Q: What surface is this binder modelled to cover? The target is the N-glycosidase YbiA from Burkholderiaceae, and the binder is a 94-residue minibinder.

Target sequence: MRKVDNITAFFGADDVFSNWHVAPFTYHDVRFNCVEQFKMFSKARLFGDEEIAAKILAFPHPASQKALGRTVRDFKDSVWLAKRESIVFVGCREKFAQNPPLLKILLESAPTVLVEASPTDRTWGVGLNDRDPRITDPTKWRGRNLLGITLMRVRDQLSST

Starting binder: MSFKEIRKYFEGSKSEAVKKALDALDKAVKENKTSDELREIAKKQVPDDEKLQLKALRAADMWWLLNNIKDDKYTEEHKELLKEVIKRLAKEVQ

In silico complex, binder last:
Amino acid sequence: MRKVDNITAFFGADDVFSNWHVAPFTYHDVRFNCVEQFKMFSKARLFGDEEIAAKILAFPHPASQKALGRTVRDFKDSVWLAKRESIVFVGCREKFAQNPPLLKILLESAPTVLVEASPTDRTWGVGLNDRDPRITDPTKWRGRNLLGITLMRVRDQLSST
Amino acid sequence: MSFKEIRKYFEGSKSEAVKKALDALDKAVKENKTSDELREIAKKQVPDDEKLQLKALRAADMWWLLNNIKDDKYTEEHKELLKEVIKRLAKEVQ
């Protein structure tokens, strides 16, 4: 991660804020190795695709989990768009709540704005790499930064415990 | 697995809208478009019909995977899974 002005920019699986970072947690008696696994498992369950849900748990690589999530049966984009933010919030909350070293890093990132510096993701990231001079100016961002927003919500919630 | 191999599955396709989406995707992957950009590009090529819109999304995801599977950073086990995923998507797009 890279701190610039009032932001903490993160990108890639080695960054603790990434949904691809290995960070085991349990939710309703199911073990997940990262938030991506939880996200894709929850997506498969949302559409009743138990076969894909089981495969997502069986493959430890986040790229495999994401690829499996693209094949869930009876997929409706509007249904997924309505649920994906709350699903990622729950996954991030459990990841940090159940991993005290990661929770410390999350809490210590305050008061900076968390920014996913993904040049290729305009939904969850800002559509800019961490070296782009526009990354410190939200009016110049090319993406919504939903992951950064979600992580800041989790940071706020967990800071009151 | 290559774009040429997958294109062969669609040489006899009955859907001109799907064929147009694949043509647009061929150009877009050469321009290093993001997964979300590929999806929007493909959806624009088909009518606002639920089945065709899903096929466009599947085609975009398939093209994104094809472009990324050639990256040698993937293990052989992971590449085999991605090939299975691509084949499943191709059947849904037909």

A: It is a patch of helices and adjoining loops, with a mix of charged and hydrophobic side chains. All structures and binding effects here are computed, so treat them as plausible estimates rather than measurements.

Q: What does S35W do in the binder's helix 3?

A: The starting design, our current lead, has no reliable placement on the target, so S35 has no assignable partners. The predicted effect is neutral, and the change is dropped. The pose stays uncertain despite the added aromatic bulk.

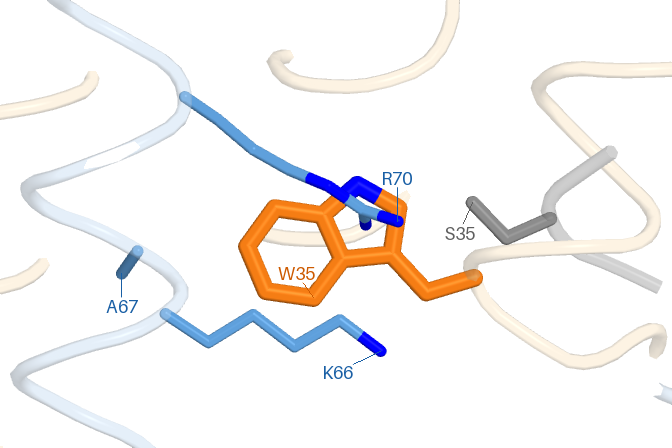
S35W is shown with target K66, A67 and R70, with the old side chain gray, the new one orange and target residues blue. Here and below, any dashes link polar atoms that lie close in one sampled model; the text counts only contacts that most of the models share.

Q: And R88N, in helix 5?

A: R88's partners are likewise uncertain. Trading its long, positive side chain for a short amide gives a predicted loss. This candidate has no dependable pose either, so contacts cannot explain the result.

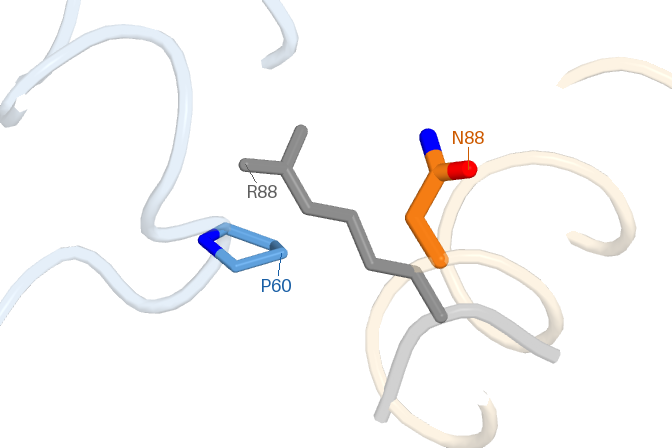
R88N is shown with target P60, the old binder overlaid on the new pose.

Q: What about D61A in helix 4 with H78Q in helix 5?

A: Neither original residue has a trustworthy contact. The pair is computed to be unfavorable. Placement remains unresolved, and the two effects cannot be separated.

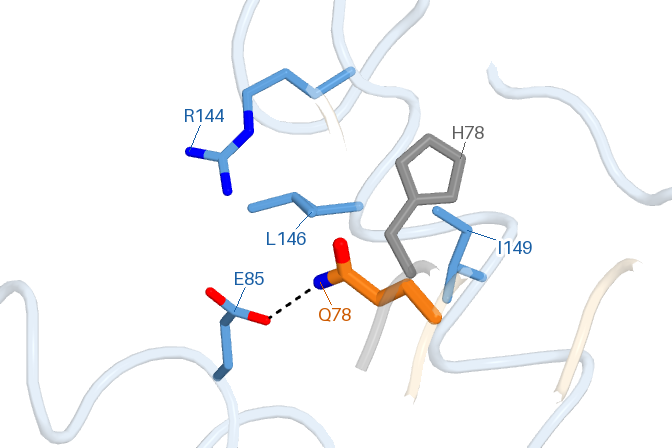
H78Q appears with target E85, R144, L146 and I149, the old binder overlaid on the new pose.

Q: Suppose D61N is paired with R88V?

A: This removes two charges whose partners are unknown. The predicted effect is negative, so the start remains the current lead. Again, there is no settled interface to interpret.

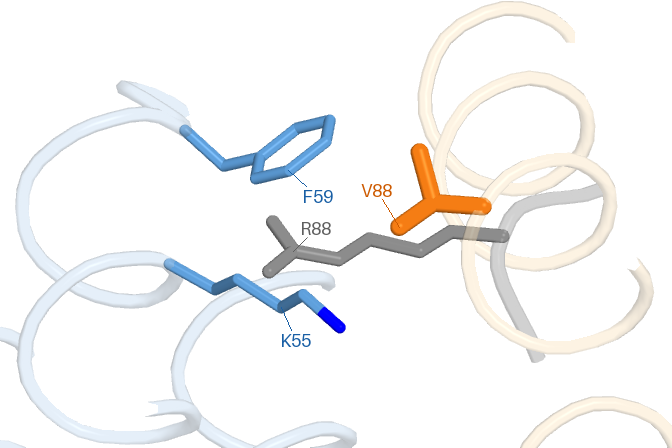
R88V appears with target K55 and F59, the old binder overlaid on the new pose.

Q: How does W64E fare in helix 4?

A: It replaces a bulky aromatic residue, with no assignable contacts, by an acid. The result is a large predicted gain, and this candidate becomes the current lead. The binder now has a credible pose, with E64 forming a salt bridge to target R70. That charge pairing probably helps locate helix 4 on the surface.

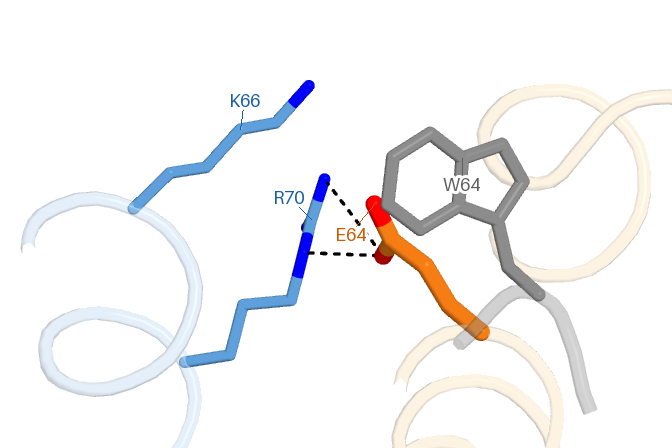
W64E is shown with target K66 and R70.

Q: What happens with R58V, on the same helix?

A: Binder R58 hydrogen-bonds to the backbone of target R70 and V72 and rests against T71. Valine brings a large predicted loss, and the pose becomes uncertain. Its short side chain cannot donate hydrogen bonds, so an anchor is probably lost.

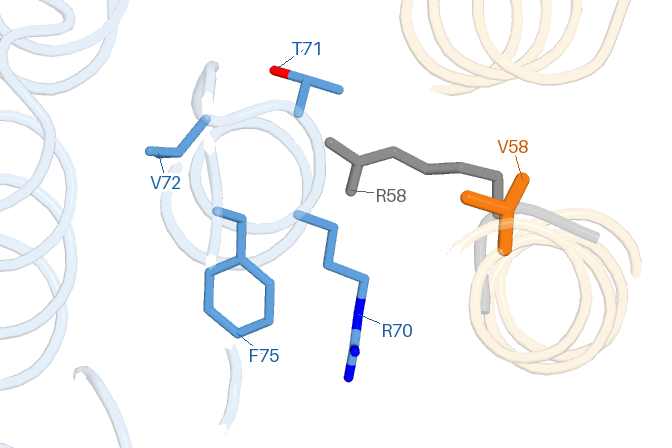
R58V is shown with target R70, T71, V72 and F75.

Q: And E50W together with Y74I?

A: E50, in helix 4, touches target K76 and hydrogen-bonds to S78, while the binder's loop residue Y74 lies against target A63. The pair is computed to be strongly unfavorable. No clear pose survives, and disruption at either position could be responsible.

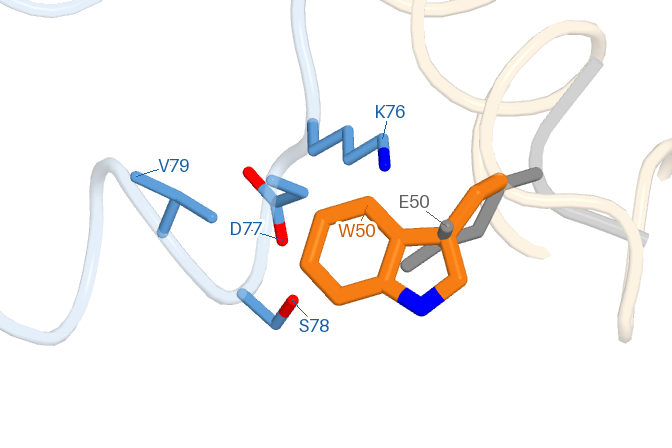
E50W appears with target K76, D77, S78 and V79, the variant overlaid on the earlier pose.

Q: What about E50Q with D61W?

A: E50 has those same contacts, and binder D61 sits against target R70. The predicted effect is strongly negative, with no reliable placement. Tryptophan might crowd the target arginine, although this candidate does not isolate that change.

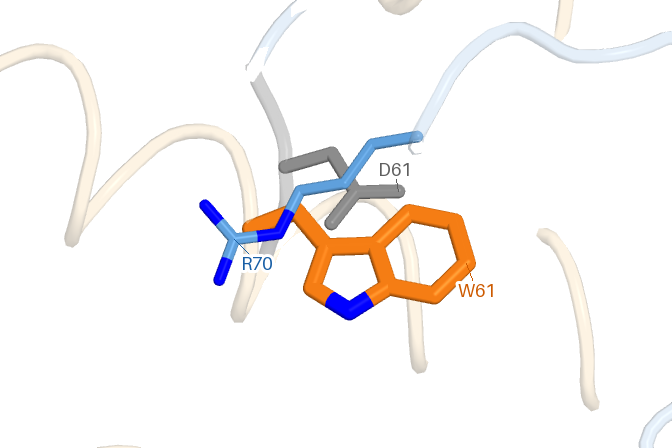
D61W is shown with target R70.

Q: How does H78Q do alongside R88I?

A: H78 contacts target A63 and S64, hydrogen-bonding to the serine. Binder R88 forms salt bridges with target D49 and E51 and leans on I52. There is a large predicted loss, and the pose is no longer defined. Isoleucine cannot pair with those acids, a plausible cause, but H78Q may contribute.

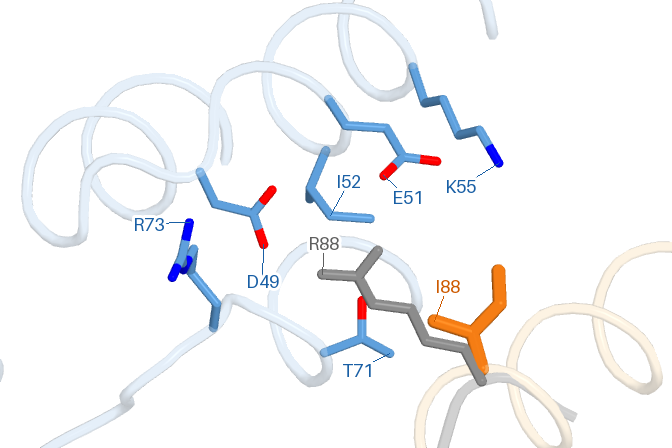
R88I appears with target D49, E51, I52, K55, T71 and R73, the variant overlaid on the earlier pose.

Q: What does R58M give?

A: It replaces the arginine that reaches the backbone of target R70 and V72. The change is computed to be strongly unfavorable and leaves placement uncertain. Methionine is long and flexible but, like valine, lacks charge and side-chain donors, suggesting that reach alone is insufficient.

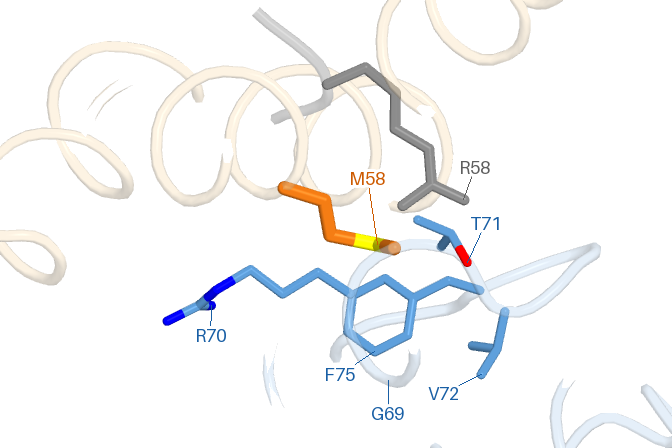
R58M appears with target G69, R70, T71, V72 and F75, the variant overlaid on the earlier pose.

Q: And D48N combined with H78Q?

A: D48, in a binder loop, has no persistent target contact, while H78 meets target A63 and S64. This is a large predicted gain, and both changes join W64E in the current lead.

The pose shifts. N48 still has no steady partner, but Q78 hydrogen-bonds to the backbone of target A58 and rests on F59. Binder Y74 also reaches F59, and binder E64 meets target A67. Binder D36 leaves the like-charged target D121 and pairs with target K66, while contacts with target K76 and D77 disappear. The new seating may explain the gain, but neither change earns sole credit, and H78Q also appears in two losing pairs.

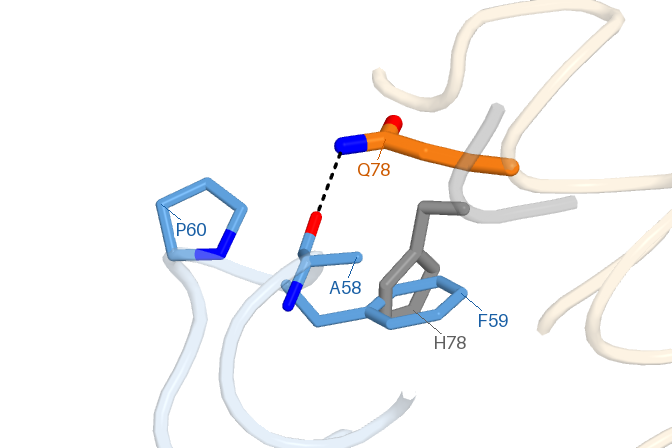
H78Q appears with target A58, F59 and P60, the old binder overlaid on the new pose.

Q: What follows from D36Q with E64Y?

A: D36, in helix 3, forms salt bridges with target K66 and R70. Binder E64 also pairs with R70 and touches target A67. The predicted effect is strongly negative. The binder sits differently, and neither replacement keeps a steady contact, suggesting that this basic patch needs at least one of the acids.

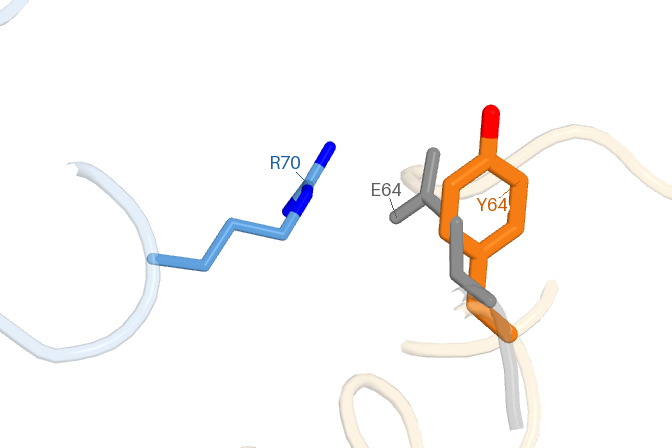
E64Y appears with target R70, the old binder overlaid on the new pose.

Q: How about L81V, in helix 5?

A: L81 nestles against target K55 and F59. Shortening it produces a large predicted loss. Valine keeps both partners and some packing appears elsewhere, but binder Q78 loses its hydrogen bond to target A58. The contacts explain this only partly; valine's shorter reach and lower helix propensity may both matter.

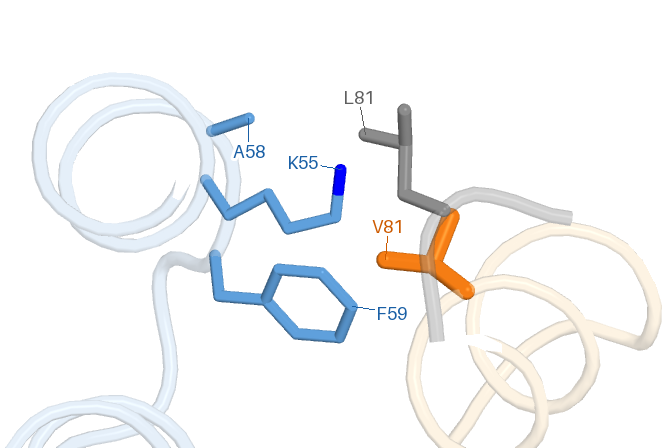
L81V is shown with target K55, A58 and F59.

Q: And R58D with L82F?

A: R58 holds the target backbone at R70 and V72, and L82, in binder helix 5, touches target F59. This candidate is computed to be strongly unfavorable. In a shifted pose, D58 has no stable partner, F82 meets target A63 and A67, and binder D36 loses both salt bridges. Losing the arginine is a likely cause, given the other changes at 58, though L82F may add to it.

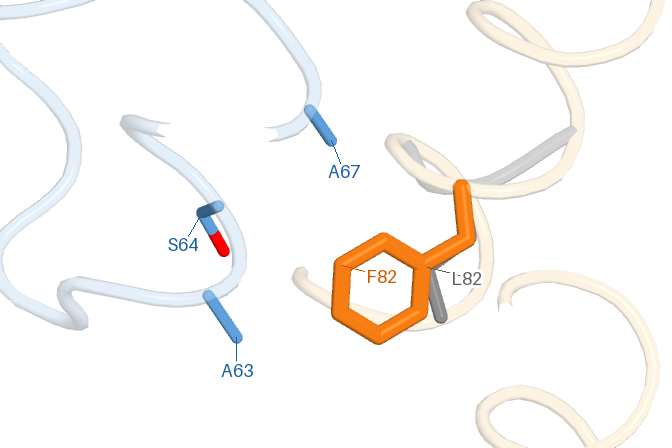
L82F appears with target A63, S64 and A67, the old binder overlaid on the new pose.

Q: What do E50K and N68M do in helix 4?

A: In the current lead, E50 has no lasting contact and N68 only grazes target A67. The predicted effect is positive, and both changes are carried forward. M68 packs against target S64, while K50 has no steady partner. Methionine may fill the interface edge better, though a longer-range effect of the charge reversal is also possible.

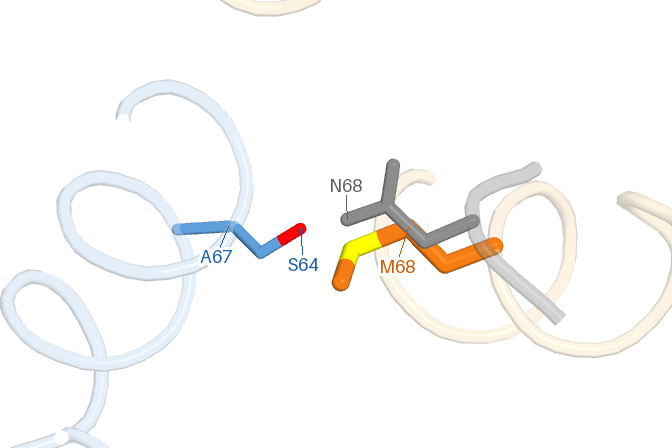
N68M is shown with target S64 and A67.

Q: What about M68V with L82M?

A: M68 contacts target S64, and L82 contacts target F59. The predicted effect is about neutral, so the current lead stays. V68 retains its partner, and M82 touches target F59, S64 and L68. Binder R58 loses its hydrogen bond to target V72, which may offset the extra packing.

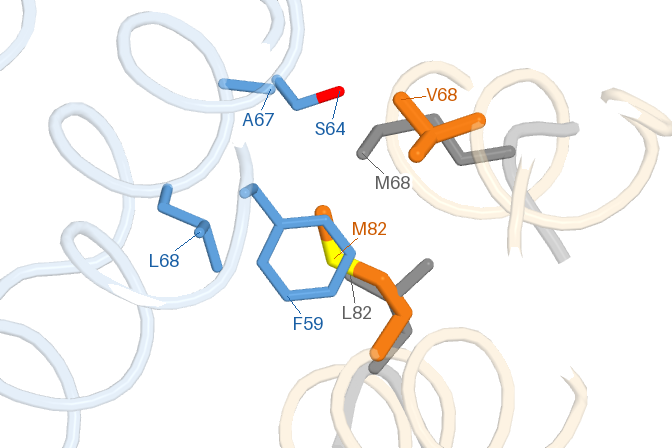
L82M and M68V are shown with target F59, S64, A67 and L68.

Q: Which candidate ranks highest overall?

A: The one carrying D48N, E50K, W64E, N68M and H78Q. It shows a large predicted gain over the start and has a confidently modelled interface.

Its sequence: MSFKEIRKYFEGSKSEAVKKALDALDKAVKENKTSDELREIAKKQVPNDKKLQLKALRAADMWELLNMIKDDKYTEEQKELLKEVIKRLAKEVQ

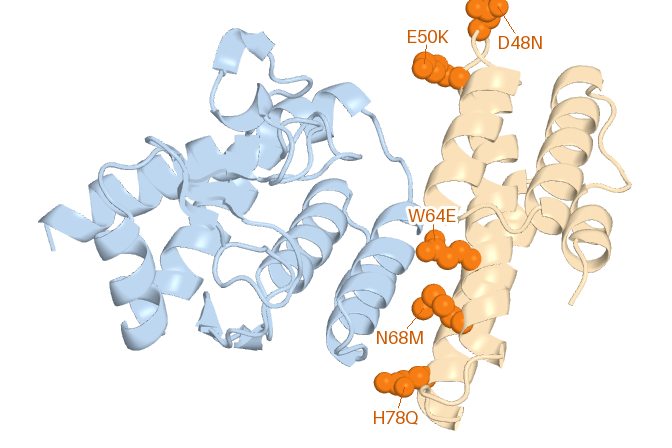
The whole final complex is shown with the target pale blue, the binder pale orange and side chains differing from the start as orange spheres.

Q: So what does this target want from a binder?

A: The predictions favor polar anchors around a hydrophobic center. Acids at binder positions 36 and 64 pair with the target's K66 and R70 patch, with the clearest evidence for glutamate at 64. Arginine at 58 supplies hydrogen bonds to the target backbone, and arginine at 88 pairs with target D49 and E51.

Binder Y74, Q78, L81 and L82 gather around target F59, with the glutamine also bonding to the backbone of target A58. Binder V85 and L89 extend the nonpolar packing to target T71. Positions 68 and 82 appear to allow some choice among hydrophobic side chains.

The predictions argue against replacing R58, shortening L81 to valine or putting an aromatic ring at 64. Removing R88 or substituting D61 also looks risky, though most of that evidence comes from paired changes.